Biochemist: The target is a DUF6941 family protein from Solirubrobacterales, possibly just one domain of it: MNVDWVIPCRYVEVHDNLGSMIGAGIDTFWIPELPAPLQVMLAVRLSATGEELAPGIQHVLRTLVTDPHGEVVFEAQMEFEADAESSQAEWLNSMVMPTVVQFEASEAGTYQLEQSVDGNSQSIPLHVVEGAPE

The starting design is a 91-residue minibinder: MKRRIKRKVKKEELEKYLRELSEELSDVPADRRIRIRQRIRLGGKIPLNLRLIYEVPARQVLSQLEALKKVFGIEKGKVVEIEIEDEIEED

In silico complex, binder last:
């Protein structure tokens, strides 16, 4: 199973393996005063073969965020499997999965967010800036 | 003292669960790390059984759960089943 893309959003809601996204592509978070809590919603597109989505095949989507010094500030995993055999088993299957990242940002700088599934990963930067936009 | 709370919460009971958890967390130190395990069964074109495992400070537990409720569209009836286990770990 592969991570096709990871998109930070102001809001995401997943229905029927599809994402409804508002504010897709945000990459900069202006925080008036640090430390402060930061919450980021993500849309993650996964692609798989029908064999990979056969019932009983476990997959693990891991989310890792590191601060500008490389220290882990958030870690989560989502273990999942298909509940029933797909009628599209002979087709490459894809789905959008939501994730919610939440951590205390203690300093300004570039944080790294990594999404991985089955050893395949995508990494994106999250830029934290103290103050207000000019 | 370590405290473990295991609750199975149906979709219809999620708001009650969140209110009860809010009250229970009022006595927990804000920096206390809380481990959460959730089982969610999603319907759709590709039906999925999910198990989410994460750890957050107590002050962030409710906001994390509210955000997860939103991103999975729980209020819009696309979720077939929710089971929540929480564990409050005291150092």
């Amino acid at each position: 199973m592969n991570v096709d893309w990871v998109i930070p959003c102001r809001y995401v809601e997943v229905h029927d393996n599809l994402g409804s996204m508002i504010g897709a592509g945000i990459d900069t978070f202006w925080i008036p005063e640090l430390p402060a809590p930061l919450q980021v919603m993500l849309a993650v597109r996964l692609s798989a073969t029908g064999e990979e989505l056969a019932p009983g095949i476990q997959h693990v989507l891991r989310t890792l965020v590191t601060d500008p010094h490389g220290e882990v500030v958030f870690e989560a995993q989502m273990e999942f499997e298909a509940d029933a055999e797909s009628s599209q088993a002979e087709w490459l299957n894809s789905m959008v999965m939501p994730t919610v990242v939440q951590f205390e940002a203690s300093e300004a700088g570039t944080y790294q967010l990594e999404q991985s599934v089955d050893g395949n990963s995508q990494s994106i930067p999250l830029h934290v800036v103290e103050g207000a936009p000019e | 003292m370590k405290r473990r709370i295991k609750r199975k919460v149906k979709k219809e009971e999620l708001e009650k669960y969140l209110r009860e958890l809010s009250e229970e967390l009022s006595d927990v130190p804000a920096d206390r790390r809380i481990r959460i395990r959730q089982r969610i069964r999603l319907g759709g074109k590709i039906p999925l059984n999910l198990r989410l495992i994460y750890e957050v400070p107590a002050r962030q537990v409710l906001s994390q759960l509210e955000a997860l409720k939103k991103v999975f569209g729980i209020e819009k009836g696309k979720v077939v089943e929710i089971e929540i286990e929480d564990e409050i770990e005291e150092d």

Where do they meet?

Structural biologist: All the structures and binding outcomes here are computed, not measured. The binder's third strand pairs with the target's strand around Gln77 to Glu81, beside Met78 and Phe80. Its second helix lies across the target's Pro98, Val100 and Gln102, and a binder loop reaches Asn17. The best design so far is our template for each mutant.

Biochemist: Take the binder's leucine 52 to glutamate and valine 56 to serine. Leu52 rests on the target's Met78, and Val56 grazes its Phe74. Beneficial, detrimental or neutral?

Structural biologist: Strongly detrimental, by prediction. No reliable pose emerges. Burying a charge against methionine is plausibly costly, though the serine may contribute.

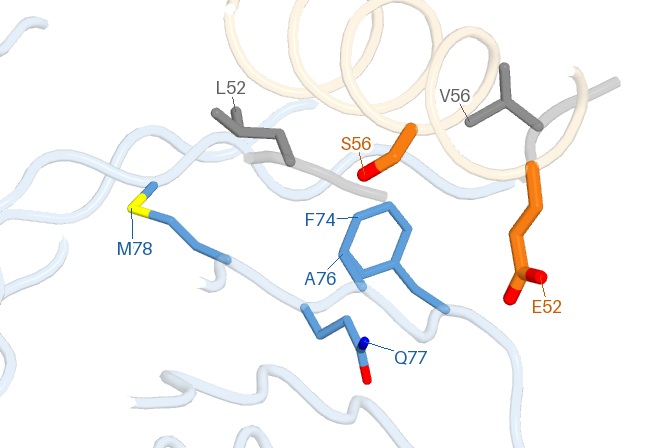
Valine 56 to serine and leucine 52 to glutamate, overlaid on the earlier pose near Phe74 and Met78, with old side chains gray, new ones orange and target residues blue. Each close-up shows one of several predicted models, with close polar atoms joined by dashes; a bond that most other predictions lack is treated as absent in the text.

Biochemist: What about proline 47 to histidine with alanine 67 to methionine? Pro47 shares a backbone hydrogen bond with the target's Asp83, and Ala67 touches its Val100. Does affinity go up or down?

Structural biologist: Down, in the prediction. His47 keeps the bond and leans on Asp83, while Met67 also reaches the target's Gln39 and Met41. Added contact doesn't explain a loss; perhaps methionine crowds the helix, or the loop misses proline's rigidity.

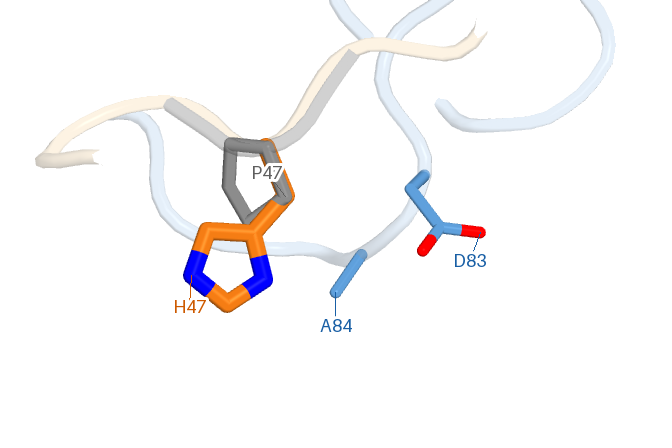
Proline 47 to histidine beside the target's Asp83 and Ala84.

Biochemist: Are glutamine 64 to tyrosine and lysine 78 to aspartate likely to reinforce the interaction? Gln64 touches the target's Val100 and hydrogen-bonds to its backbone; Lys78 lies against the target's His15.

Structural biologist: Yes, it is predicted to be reinforced, and this becomes the template. Tyr64 keeps both contacts and adds the target's Phe74 and Gln102, so its ring may cover more hydrophobic surface. Asp78 gains a hydrogen bond to the target's Asp16 backbone. Either could help.

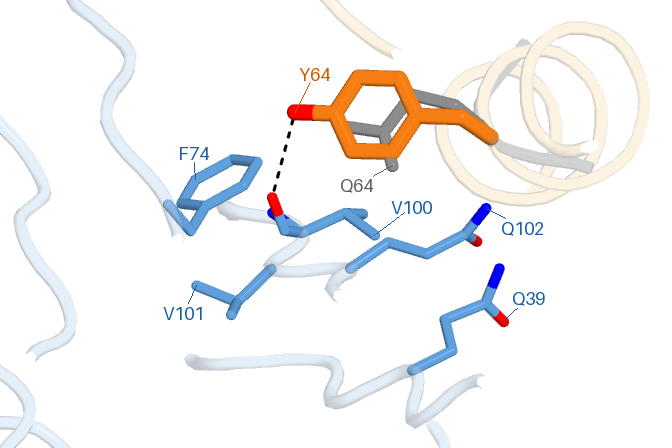
Glutamine 64 to tyrosine among the target's Phe74, Val100 and Gln102.

Biochemist: Would isoleucine 46 to asparagine and tyrosine 64 to phenylalanine strengthen the grip? Ile46 touches the target's Met95 and bonds through its backbone to Asn17; Tyr64 has the contacts you just described.

Structural biologist: No, predicted binding stays roughly where it was, so the template stands. Asn46 merely rests against Asn17. Phe64 loses the hydrogen bond but retains the packing, suggesting the ring matters more than the hydroxyl here.

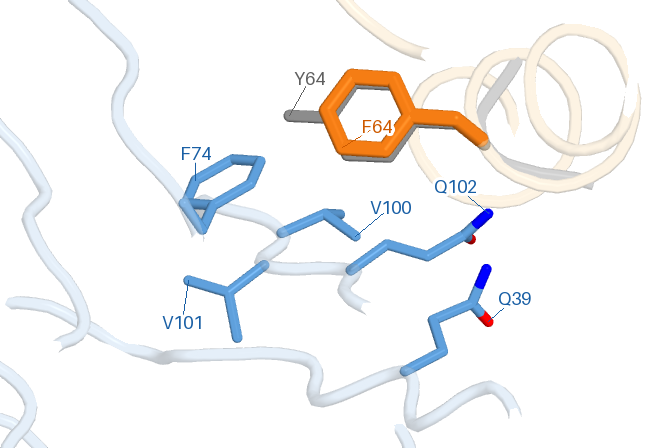
Tyrosine 64 to phenylalanine near the target's Phe74, Val100 and Gln102.

Biochemist: Would leucine 52 to valine and tyrosine 64 to glutamate bind any differently? Leu52 sits on the target's Met78, and Tyr64 spans its Phe74, Val100 and Gln102.

Structural biologist: Yes, more weakly, as modelled. Val52 still reaches Met78, but Glu64 touches only Val100 and lacks the hydrogen bond. Trading a ring for a charge on this greasy patch probably hurts, although the shorter valine might too.

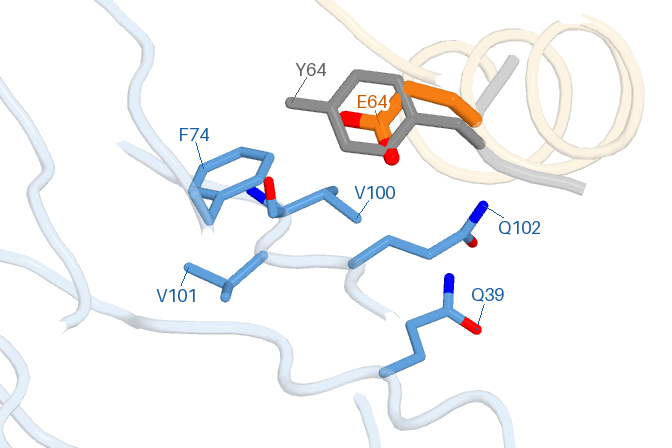
Tyrosine 64 to glutamate near the target's Phe74, Val100 and Gln102.

Biochemist: Would ordering arginine 51 to phenylalanine with leucine 52 to arginine give me a better binder? Arg51 has backbone pairing and a salt bridge with the target's Glu79, next to Leu52 on Met78.

Structural biologist: No, a worse one is expected. Phe51 preserves the pairing and packs against Glu79, but cannot form the salt bridge. Arg52 still touches Met78, bringing charge to a nonpolar spot. Either might account for the decline.

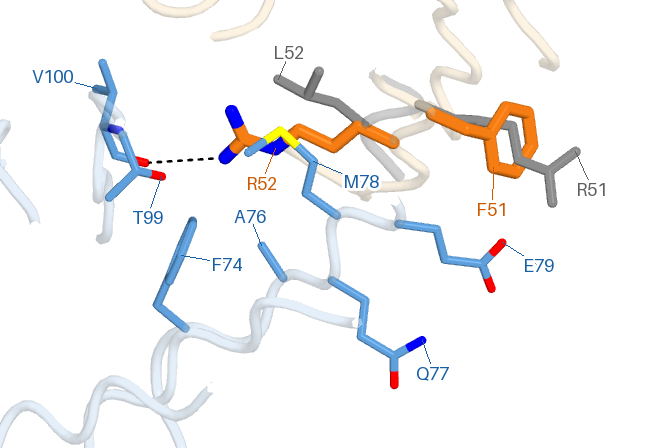
Arginine 51 to phenylalanine and leucine 52 to arginine by the target's Met78 and Glu79.

Biochemist: How would you label alanine 67 to leucine with phenylalanine 72 to leucine? Ala67 meets the target's Val100, and Phe72 its Pro98.

Structural biologist: The prediction is severely detrimental. Leu72 still meets Pro98, and Leu67 extends to the target's Gln39 and Met41. Meanwhile the binder's Gln60 and Ser63 lose backbone hydrogen bonds to Gln102 and Gln39, so bulk at 67 may be displacing the helix.

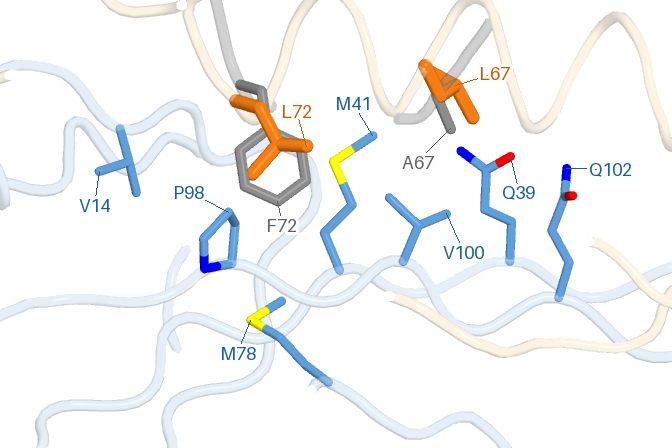
Alanine 67 to leucine and phenylalanine 72 to leucine near the target's Gln39, Met41, Pro98 and Val100.

Biochemist: Which way do tyrosine 54 to leucine and phenylalanine 72 to glutamine push affinity? Tyr54 only brushes the target's Ala76, while Phe72 lies on its Pro98.

Structural biologist: Predicted affinity goes up, and both enter the template. Leu54 settles against the target's Phe74 and Ala76. Gln72 hardly reaches Val14 and Pro98, but the binder's Leu42 now contacts that proline. Leucine may fit the strand's hydrophobic edge better, though its effect isn't isolated.

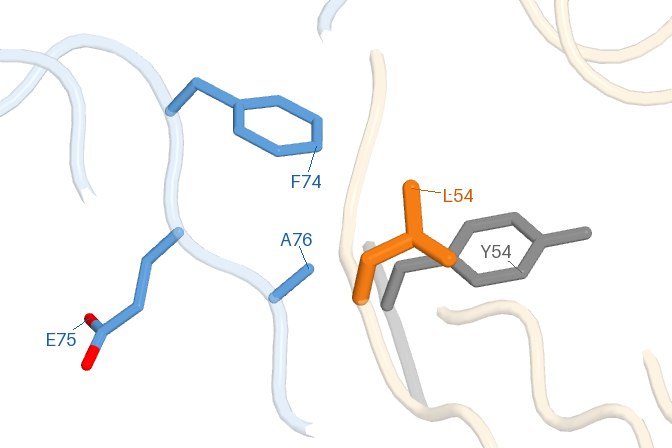
Tyrosine 54 to leucine beside the target's Phe74 and Ala76.

Biochemist: Might isoleucine 46 to threonine and leucine 50 to isoleucine reinforce things? Ile46 touches the target's Leu53 and Met95, and Leu50 its Met78, Phe80 and Met97.

Structural biologist: No, the modelled interaction is left about as is, and we keep the template. Thr46 gives up Met95 but retains Leu53 and the backbone bond to Asn17; Ile50 gives up Phe80. The remaining packing apparently suffices.

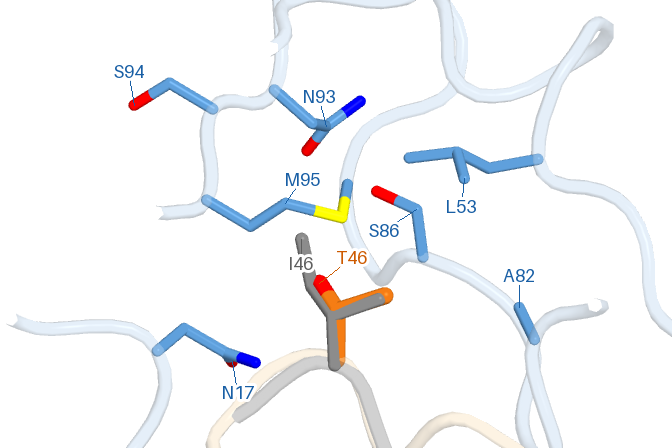
Isoleucine 46 to threonine near the target's Asn17, Leu53 and Met95.

Biochemist: Does the grip tighten with isoleucine 46 to serine and tyrosine 64 to phenylalanine? Ile46 again has the target's Leu53 and Met95, and Tyr64 its Phe74, Val100 and Gln102.

Structural biologist: No, the predicted grip weakens greatly. Ser46 keeps only the backbone bond to Asn17, and Phe64 packs as before without its hydrogen bond. Phenylalanine was tolerated earlier, which points toward the tiny serine. But Asn46 also lacked hydrophobic packing, and the template has changed since, so that is tentative.

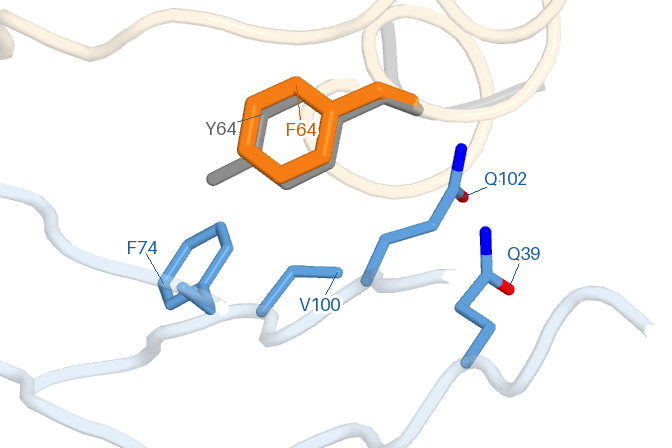
Tyrosine 64 to phenylalanine with the target's Gln39, Phe74, Val100 and Gln102.

Biochemist: Would leucine 48 to lysine and alanine 67 to tryptophan alter binding? Leu48 lies on the target's Met95 and Met97, and Ala67 on its Val100.

Structural biologist: Yes, it is computed to be far weaker, with no trustworthy pose. Lysine would bring charge to the methionines, and tryptophan may not fit beneath the helix. Every enlargement of Ala67 so far accompanies a loss, though always with another replacement.

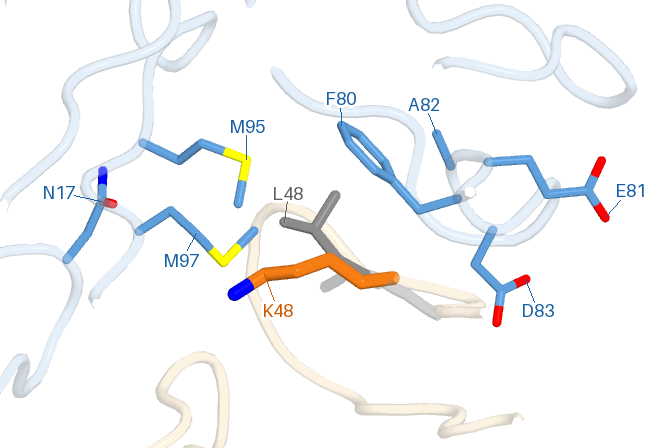
Leucine 48 to lysine near the target's Phe80, Met95 and Met97.

Biochemist: Would I get a better binder by ordering arginine 59 to glutamate with glutamine 72 to valine? Arg59 forms a salt bridge with the target's Glu104, and Gln72 skims its Val14 and Pro98.

Structural biologist: No, the prediction is a worse one. Val72 packs against Pro98, but Glu59 finds no lasting partner. Turning an attractive charge pair into two like charges seems the likelier cause.

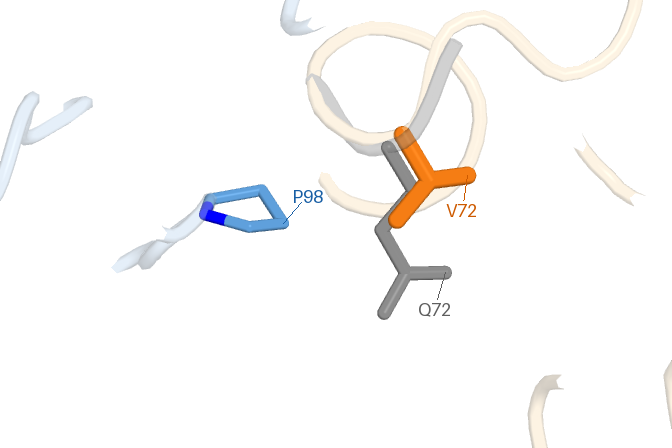
Glutamine 72 to valine beside the target's Pro98.

Biochemist: What label goes to lysine 45 to phenylalanine with isoleucine 46 to aspartate? Both old residues make backbone bonds to the target's Asn17, and Ile46 also touches its Leu53 and Met95.

Structural biologist: Very detrimental, computationally, and no dependable pose is found. Aspartate may be unwelcome beside those hydrophobic residues, and the loop also loses a positive charge near the target's Asp16. I can't separate the two.

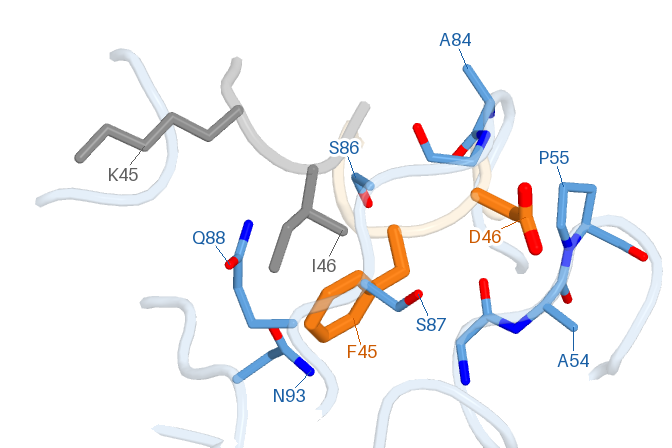
Isoleucine 46 to aspartate and lysine 45 to phenylalanine, overlaid on the earlier pose near the target's Leu53, Ser86 and Asn93.

Biochemist: Up or down for lysine 45 to arginine and aspartate 86 to leucine? Lys45 has its backbone bond to the target's Asn17; Asp86, on the binder's fourth strand, has no consistent target contact.

Structural biologist: Up, by prediction, making this the template. Arg45 keeps the same bond and Leu86 stays clear of the target, so their contacts don't explain the gain. Leucine suits a strand better than aspartate and might stabilize the binder itself.

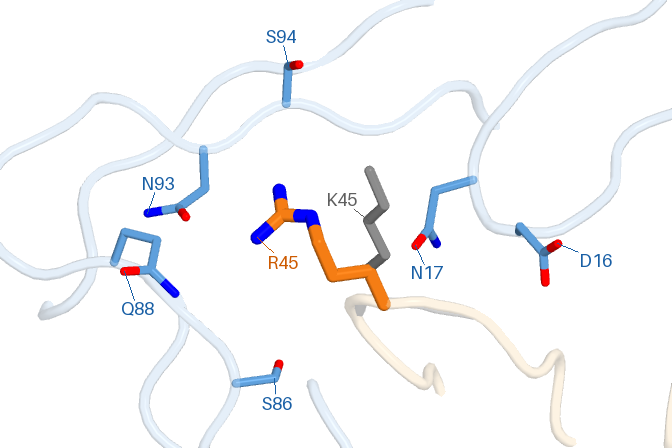
Lysine 45 to arginine near the target's Asp16, Asn17 and Ser86.

Biochemist: Is reinforcement likely from isoleucine 46 to valine and arginine 51 to phenylalanine? Ile46 now touches the target's Asn93, and Arg51 has its salt bridge to Glu79.

Structural biologist: No, predicted binding is much the same, and the template stays. Val46 touches the target's Leu53, Phe51 rests on Glu79, and both keep their backbone bonds. The salt bridge looks dispensable, which casts suspicion on Arg52 in the earlier pairing.

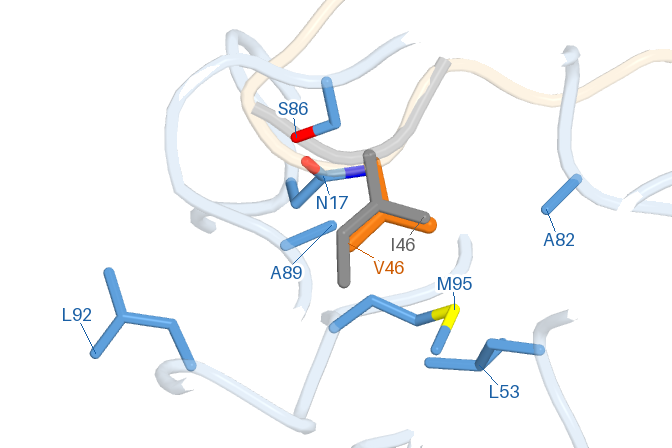
Isoleucine 46 to valine near the target's Asn17, Leu53 and Met95.

Biochemist: Would arginine 45 to asparagine and leucine 86 to isoleucine strengthen the hold? Arg45 bonds through its backbone to the target's Asn17, while Leu86 has no stable target contact.

Structural biologist: No, the modelled hold weakens. Asn45 keeps that bond and adds one to the target's Ser86, and Ile86 remains out of contact. Those contacts don't account for the drop; losing positive charge near the target's Asp16 might.

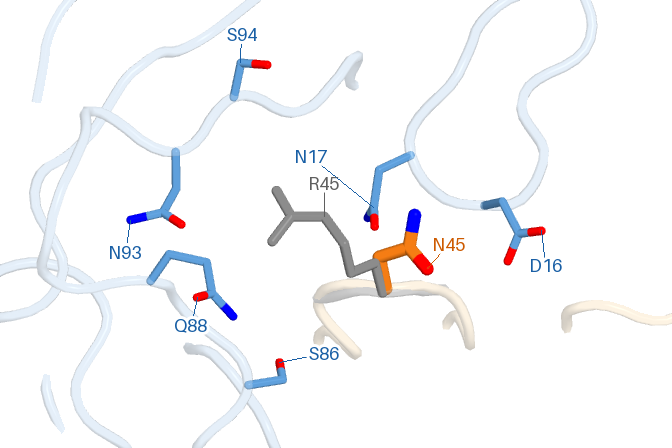
Arginine 45 to asparagine near the target's Asp16, Asn17 and Ser86.

Biochemist: Which design comes out best overall?

Structural biologist: The template carrying Arg45, Leu54, Tyr64, Gln72, Asp78 and Leu86. It has a confidently modelled interface and is predicted to bind far better than the start: MKRRIKRKVKKEELEKYLRELSEELSDVPADRRIRIRQRIRLGGRIPLNLRLILEVPARQVLSYLEALKKVQGIEKGDVVEIEIELEIEED

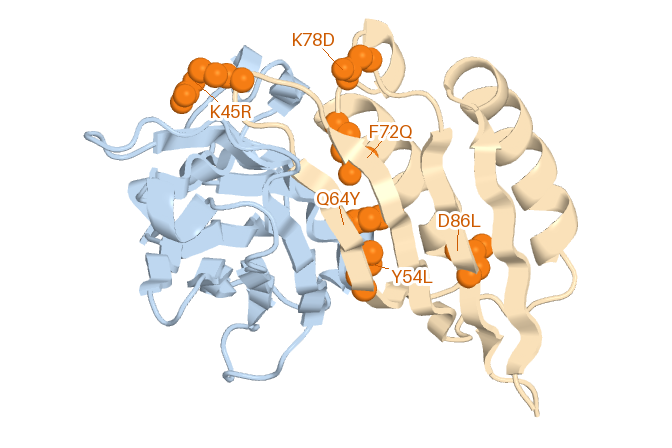
The final complex, with the target pale blue, the binder pale orange and side chains that differ from the start as orange spheres.

Biochemist: So what does this target want from a binder?

Structural biologist: The predictions favor a paired strand with hydrophobic side chains at binder positions 48, 50, 52 and 54, covering the target's methionines, Phe80 and Phe74. Position 51 seems flexible provided its backbone pairs. On the helix, they favor an aromatic ring at 64 over the target's Phe74 and Val100, a small alanine at 67, and arginine at 59 facing Glu104. In the loop, they lean toward a positive residue at 45 and accept isoleucine, valine, threonine or asparagine at 46.

Replacements always came in pairs, so each preference is an inference. Still, the predictions argue against charge at 48, 52 or 64, an acid at 59, serine or aspartate at 46, and bulk at 67.